# Replacements in a minibinder against BetI

The target is the HTH-type transcriptional regulator BetI from Ferrimicrobium.

Target sequence: MGSVQETWRERREQILRAAMEVLVNDGASSLTIRSVAKVAGVDPALIYHYFSSKADLLEEMTYIPIEIASELSNPTRDLIWKLSLFERQPAALWIAALMICMVDTRERGSEQFARLLDLLLPSGDRAKRTMVVGLLFERHLLRSTECEGKALRRYAELVEAV

Starting binder sequence: MRIYIFITDDYVDVDVRDGGRRSSIRKRRKEGKPRPYLYIIPEKPPGAEESDVRKLRLNGEIEEVYLSREELEELIEELLA

This is the structural model for those sequences.
């Protein structure tokens, strides 16, 4: 029972991860079903078992991976911990790909980004939300080193103090 | 067809993805399920029966949200209309 679902899920995740890698490493113009298949090590025809088109693949890629959503929903995790999750794999790859999608293709993934913010800041405070949006874009789209390590902690503490 | 059920303190979103089409509906959260989490109802794998679709339990930190069959069918109908 679980083995059929595990295999299907694993291959779907393999393809999504390959798409994220192409997008992040080679840019949006390099993303094709063929280039994704090459990185994933699968026949391009296999990809069409999971995704109807390149557009479909990109949209599915923006959805928050289950493991990331699980960690962000944990009530024992504070904001600093949640933000630090995106400093390591696999979350780092996903958020980088999401940022590129939103910039490249007119708000692709913007609803998923809004959902991410709701998990990061359950209170919904608008000032905190604005600060976190700025931090995430600086760190993960612009890749500013001024927003990592000690600086990330300092910003997270400032957000919590508001 | 793939169904994403995204849950927060304030709402439940149900996204139905089918062949690249997307339908989405937001339902206000009712009392009884205190924590937000993500719930994904994956596509039925080839050869699996409809009765084999099960709630995903991921690493033990996600609380399950039950929708009755009627509630799920109503949401799906709204999304497909």
């Amino acid at each position: 029972m679980g083995s059929v679902q595990e295999t299907w899920r694993e291959r779907r995740e393999q393809i999504l991860r390959a798409a994220m890698e192409v997008l992040v490493n080679d840019g949006a113009s390099s993303l094709t079903i063929r280039s994704v298949a090459k990185v994933a090590g699968v026949d391009p025809a296999l990809i069409y078992h999971y995704f109807s088109s390149k557009a479909d693949l990109l949209e599915e890629m923006t959805y928050i991976p289950i493991e990331i959503a699980s960690e962000l929903s944990n009530p024992t995790r504070d904001l600093i911990w949640k933000l630090s999750l995106f400093e390591r794999q696999p979350a780092a790859l996903w958020i980088a790909a999401l940022m590129i999608c939103m910039v490249d293709t007119r708000e692709r993934g913007s609803e998923q980004f809004a959902r991410l913010l709701d998990l990061l800041l359950p209170s919904g405070d608008r000032a905190k939300r604005t600060m976190v949006v700025g931090l995430l874009f600086e760190r993960h789209l612009l890749r500013s080193t001024e927003c990592e390590g000690k600086a990330l902690r300092r910003y997270a503490e400032l957000v919590e103090a508001v | 067809m793939r169904i994403y059920i995204f849950i927060t303190d304030d709402y439940v979103d149900v996204d139905v993805r089918d062949g690249g089409r997307r339908s989405s509906i937001r339902k206000r959260r009712k009392e009884g399920k205190p924590r937000p989490y993500l719930y994904i109802i994956p596509e039925k794998p080839p050869g699996a029966e409809e009765s084999d679709v099960r709630k995903l339990r991921l690493n033990g930190e996600i609380e399950e949200v039950y929708l009755s069959r009627e509630e799920l069918e109503e949401l799906i109908e709204e999304l497909l209309a």

All structures and binding effects described here are model predictions rather than measurements, and experiments could show otherwise.

## Strands 1, 6 and 5

The binder mutant R2E/Y4S is predicted to be strongly deleterious. In the starting design, R2 lies against target R12, while Y4 hydrogen-bonds to target R12 and E60 and rests on Y63. The mutant cannot be placed reliably on the target. Serine is probably too short for these contacts, but the two replacements cannot be judged separately.

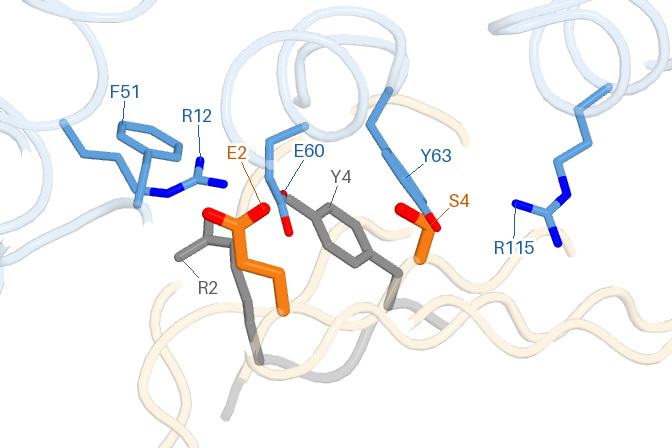
R2E/Y4S overlaid on the earlier pose near target R12, E60 and Y63, with old side chains gray, new ones orange and target residues blue. In every panel, a dashed line is a polar contact in that particular model; the description keeps to bonds found in a majority of the models.

E63Q, in strand 6, is predicted to be neutral. Binder E63 has no lasting contact and glutamine only grazes target I66, so this charge seems to matter little. The starting design is retained.

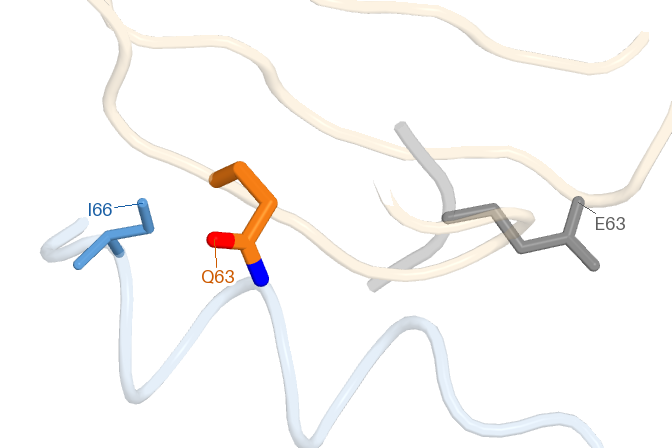
E63Q beside target I66, with the old binder overlaid on the new pose.

For D52E in strand 5, the prediction is strongly beneficial. The aspartate only brushes target M1 and Q5, whereas glutamate lies against Q5 and R9 and forms a salt bridge with R9, despite the nearby negative charge of target E6. The extra methylene plausibly supplies the necessary reach. The binder also repositions, and its R2 gains a salt bridge to target D56. This mutant becomes the best design so far, and later replacements are made on it.

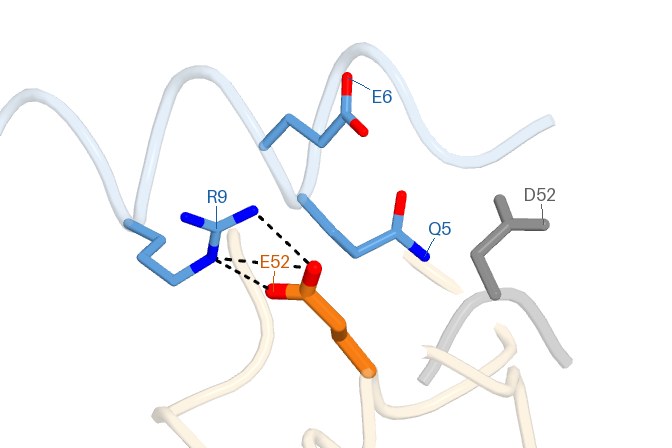
D52E near target Q5, E6 and R9, with the old binder overlaid on the new pose.

## Strands 1 to 3 and the target's acidic patch

R17E is predicted to be strongly deleterious. Binder R17, in strand 2, forms salt bridges with target D56 and E60 and lies along E59 and Y63. Glutamate yields no dependable binding arrangement, probably because a negative charge now faces three acidic residues.

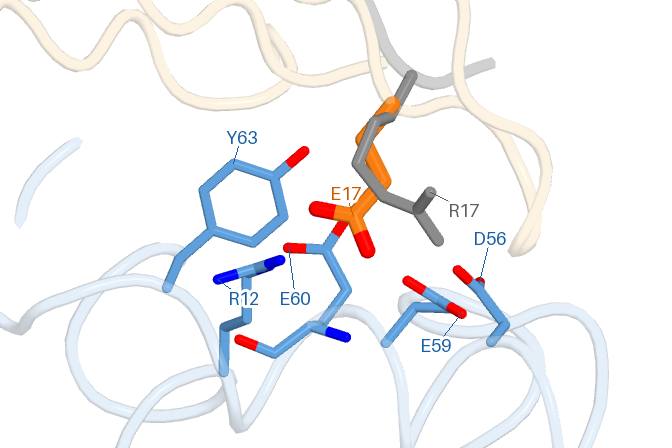
R17E overlaid on the earlier pose near target D56, E59, E60 and Y63.

The model predicts Y4W to be deleterious. Tryptophan keeps the contact with target Y63 but loses the tyrosine's hydrogen bonds to R12 and E60. A larger aromatic surface apparently does not make up for the missing hydroxyl.

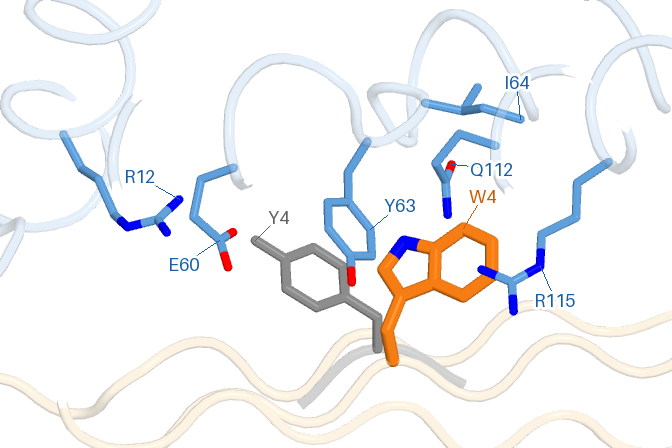
Y4W with target R12, E60 and Y63.

The loop replacement G19H is predicted to be neutral and is not kept. The glycine's backbone hydrogen bond to target S52 disappears, and histidine finds no stable partner. That bond therefore seems dispensable, as does the bridge from binder R2 to target D56, which is also lost.

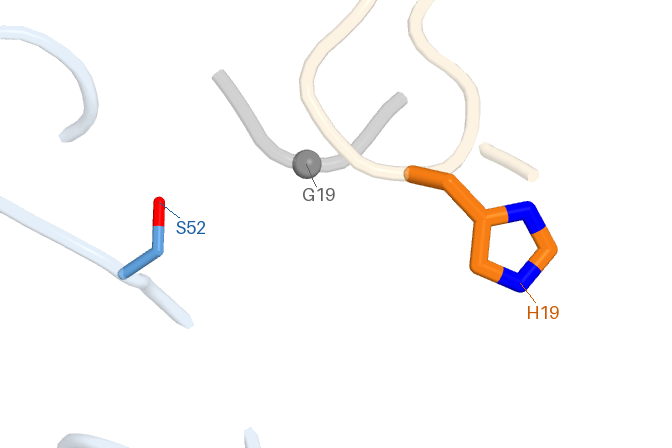
G19H beside target S52.

Neutral is also the prediction for R17K/E52Q, leaving the best design so far unchanged. Lysine keeps the salt bridge to target D56, loses the one to E60 and hydrogen-bonds to the backbone of Y50. Glutamine exchanges the salt bridge with target R9 for a hydrogen bond. Binder R22 gains a bridge to target D56, while Y4 loses contact with target E60. Gains and losses may offset each other, but the result suggests that position 17 mainly needs positive charge and position 52 a long polar side chain.

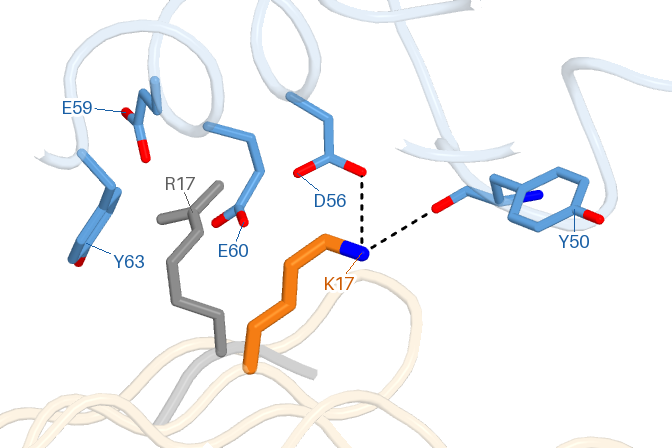
R17K with target Y50, D56, E59, E60 and Y63.

D15M/R22Y is predicted to be strongly deleterious, and the model finds no convincing complex. Binder D15 had hydrogen-bonded to target Y63 and paired with R115, while binder R22 in strand 3 had paired with target E111. Neither uncharged substitute can form a salt bridge, and either loss could be responsible.

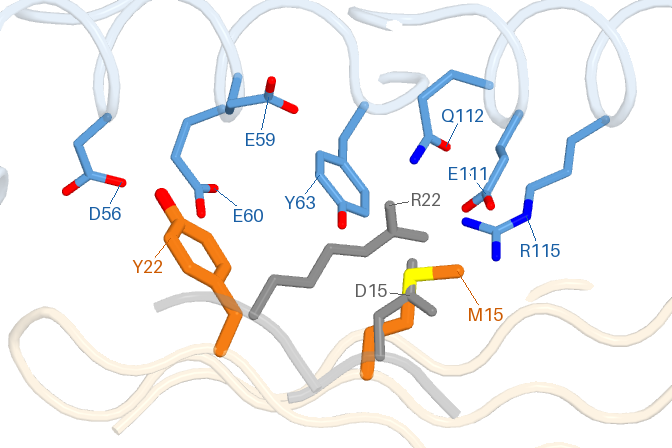
D15M/R22Y overlaid on the earlier pose near target Y63, E111 and R115.

A strongly deleterious effect is predicted for Y4F/E52D, which also lacks a reliable placement. Phenylalanine removes the hydroxyl that bonds to target R12 and E60, and aspartate reverses the lengthening that reached target R9. The reversal alone is expected to cost binding, so the share due to Y4F is unknown.

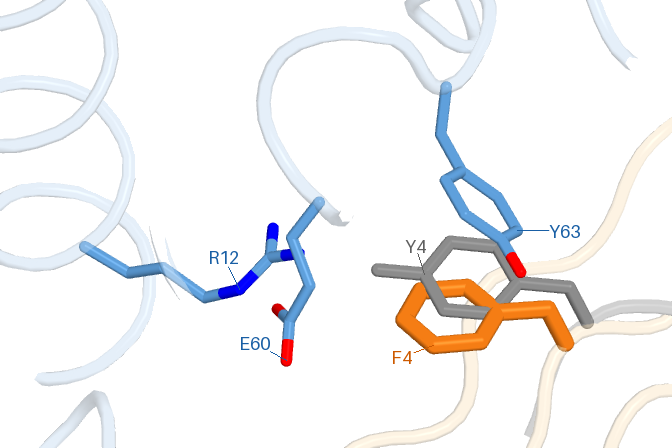
Y4F with target R12, E60 and Y63.

D15H/I62R is predicted to be strongly deleterious, with no trustworthy structure for the complex. Histidine removes the negative charge facing target R115, and arginine in strand 6 replaces a hydrophobic side chain lying on target I66, E67 and S70. Both mutants that alter D15 fare poorly, although neither isolates it.

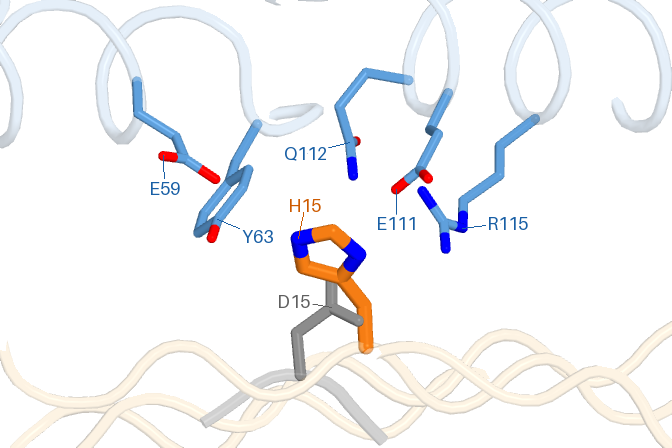
D15H with target Y63, E111 and R115.

## Strands 4 to 6 and strand 1

In strand 6, G60L is predicted to be strongly deleterious. The glycine's backbone hydrogen bond to target S70 is lost, leucine makes no lasting contact, and the binder moves, drawing its L38 away from target I66. Glycine may permit a close approach or backbone shape that leucine cannot.

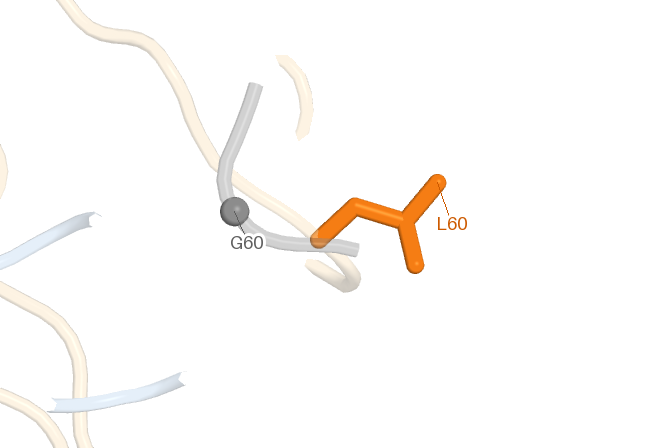
G60L, with the old binder overlaid on the new pose and no target residue near enough to draw.

The prediction for R2H/L56W is strongly deleterious. Histidine contacts target W8 and R12 but gives up the arginine's salt bridges to D56 and E60. Binder L56 in strand 5 had fitted against target I66, A69 and S70, whereas tryptophan engages none of them and the binder sits differently. The indole may be too bulky for this helix face, though both replacements could contribute.

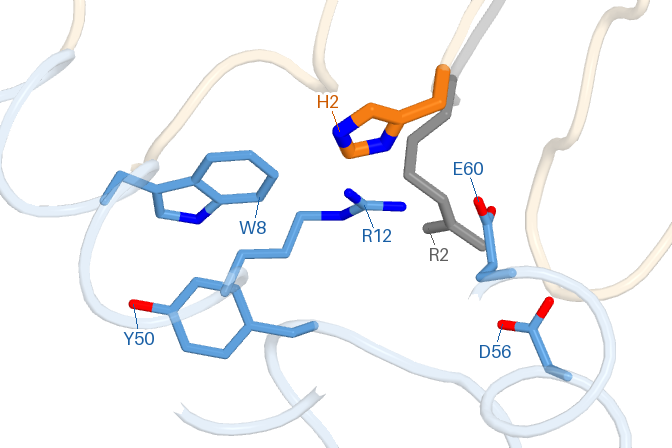
R2H with target W8, R12, Y50, D56 and E60.

I40R/I62S is likewise predicted to be strongly deleterious. Binder I40 in strand 4 had touched target I66; arginine instead brings a positive charge near target R12. Serine at 62 still meets target I66 and S70 but no longer E67. Repulsion and reduced hydrophobic burial are both plausible causes.

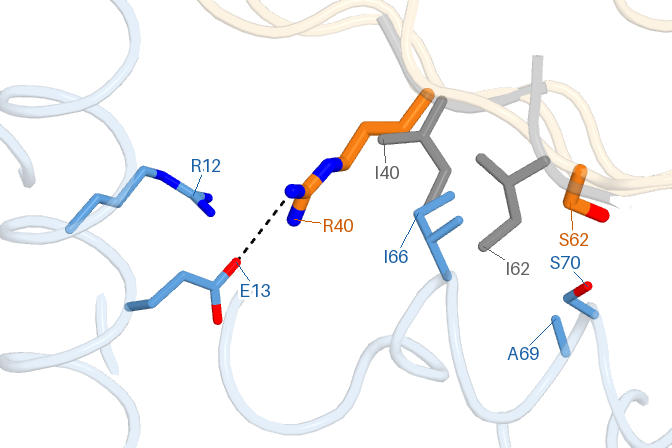
I40R/I62S near target R12, I66 and S70, with the old binder overlaid on the new pose.

E43R, also in strand 4, is predicted to be deleterious despite forming new hydrogen bonds. The backbone bond to target W8 persists, and arginine reaches the backbone of target H49 and Y50. However, binder Y4 loses target E60 and binder D15 loses its packing against target Y63, which may outweigh the additions.

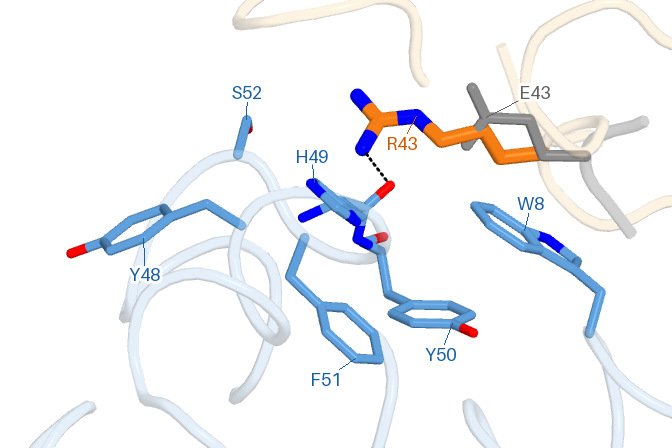
E43R with target W8, H49 and Y50.

Y4R is predicted to be strongly deleterious. Arginine forms a salt bridge with target E60 and still touches Y63, but it places a positive charge beside R12, with which tyrosine had hydrogen-bonded. A neutral hydroxyl seems better suited to a site between opposite charges.

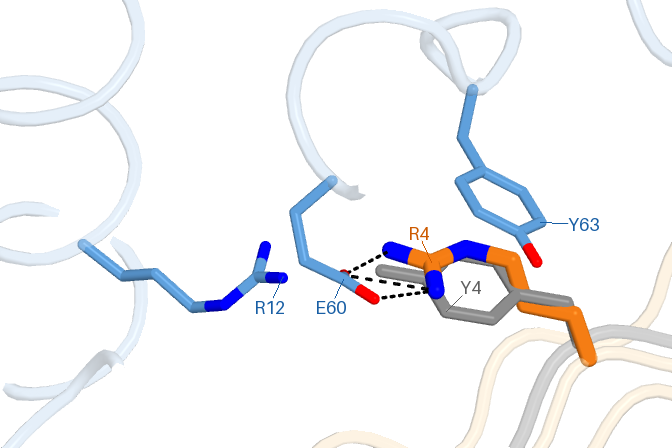
Y4R with target R12, E60 and Y63.

For L38I/R54M, the predicted effect is strongly deleterious. Binder L38 had touched target I66, and binder R54 had lain against target R9 and I66 while forming salt bridges with E13 and E67. Neither new residue holds a contact, and the binder changes position. Losing the salt bridges is a likely cost, but the altered branching at 38 could also matter.

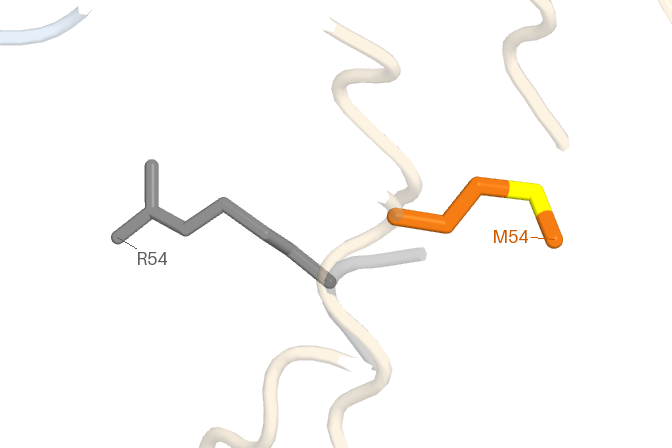
R54M, with the old binder overlaid on the new pose and no target residue near enough to draw.

## Loops and strand 1

The loop mutant R35L/L58E is predicted to be beneficial and becomes the best design so far. Position 35 has no persistent contact before or after, and position 58 only grazes target S73 in both forms, so local contacts do not explain the gain. Elsewhere, binder R17 adds a salt bridge to target E59 and binder R22 meets target R108. Neither replacement can be credited alone.

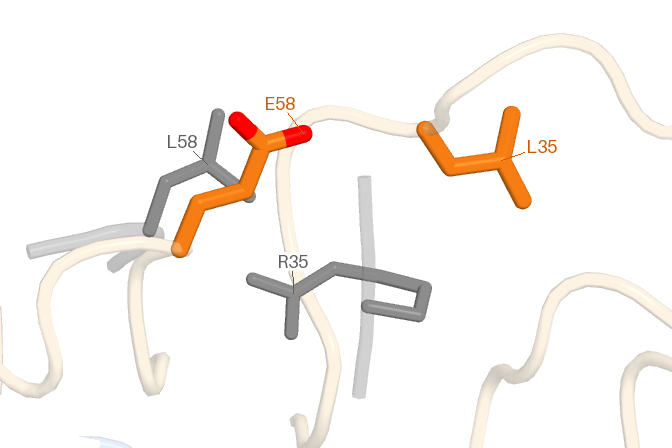
R35L/L58E, with no target residue near enough to draw.

On this background, Y4M is predicted to be strongly deleterious. Methionine touches target Y63, Q112 and R115 but loses the hydrogen bond and packing with E60, and binder R17 loses its bridge to target E59. Flexible nonpolar contact appears to be a poor substitute for a ring bearing a hydroxyl.

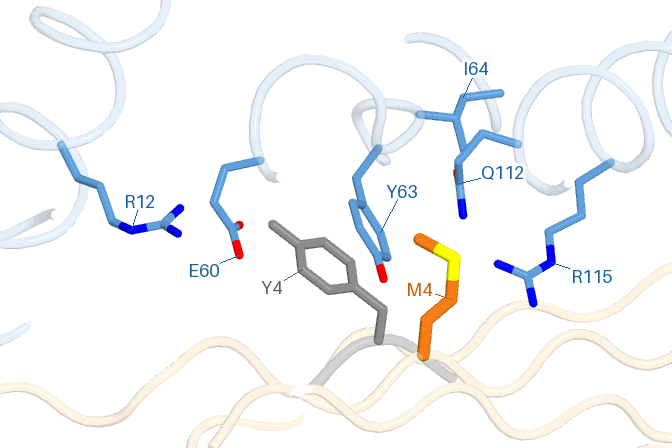
Y4M with target E60, Y63, Q112 and R115.

## The whole interface

The best design overall carries R35L/D52E/L58E. It is predicted to bind much better than the starting design, and its interface is modelled with confidence.

Final binder sequence: MRIYIFITDDYVDVDVRDGGRRSSIRKRRKEGKPLPYLYIIPEKPPGAEESEVRKLRENGEIEEVYLSREELEELIEELLA

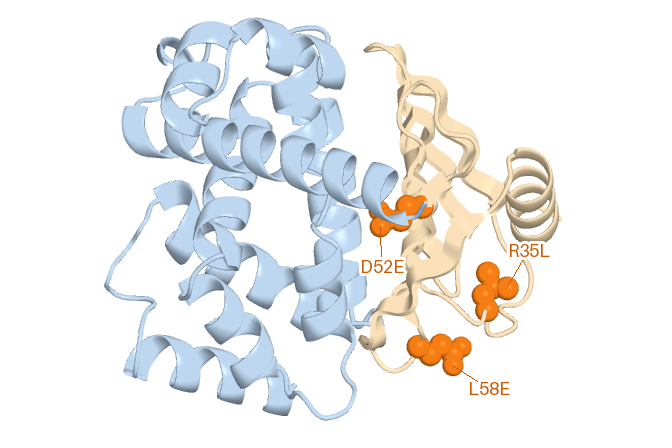
The final complex, with the target pale blue, the binder pale orange and the side chains that differ from the start as orange spheres.

Around target E60 and Y63, the predictions favor tyrosine at binder position 4, where tryptophan, arginine and methionine each score as deleterious on their own. They favor a positive residue at 17 facing target D56, E59 and E60, with lysine tolerated in one double mutant. At 52 they favor a side chain long enough to reach target R9, such as glutamate, and at 60 they favor glycine beside target S70.

Evidence from double mutants is less specific. It supports keeping binder D15 opposite target R115, and arginines at 2, 22 and 54 opposite target E60, E111 and E13/E67, respectively. It also supports medium-sized aliphatic residues at 56 and 62, along the target helix bearing I66 and S70. Binder positions 19 and 63 appear tolerant, and the L35/E58 pair is favored for reasons that remain unclear.

The predictions argue against negative charge facing the target's acidic patch, added positive charge near target R12, and extra bulk beside the I66 helix. They also caution against choosing a replacement for the new bonds it makes without checking which existing contacts it displaces.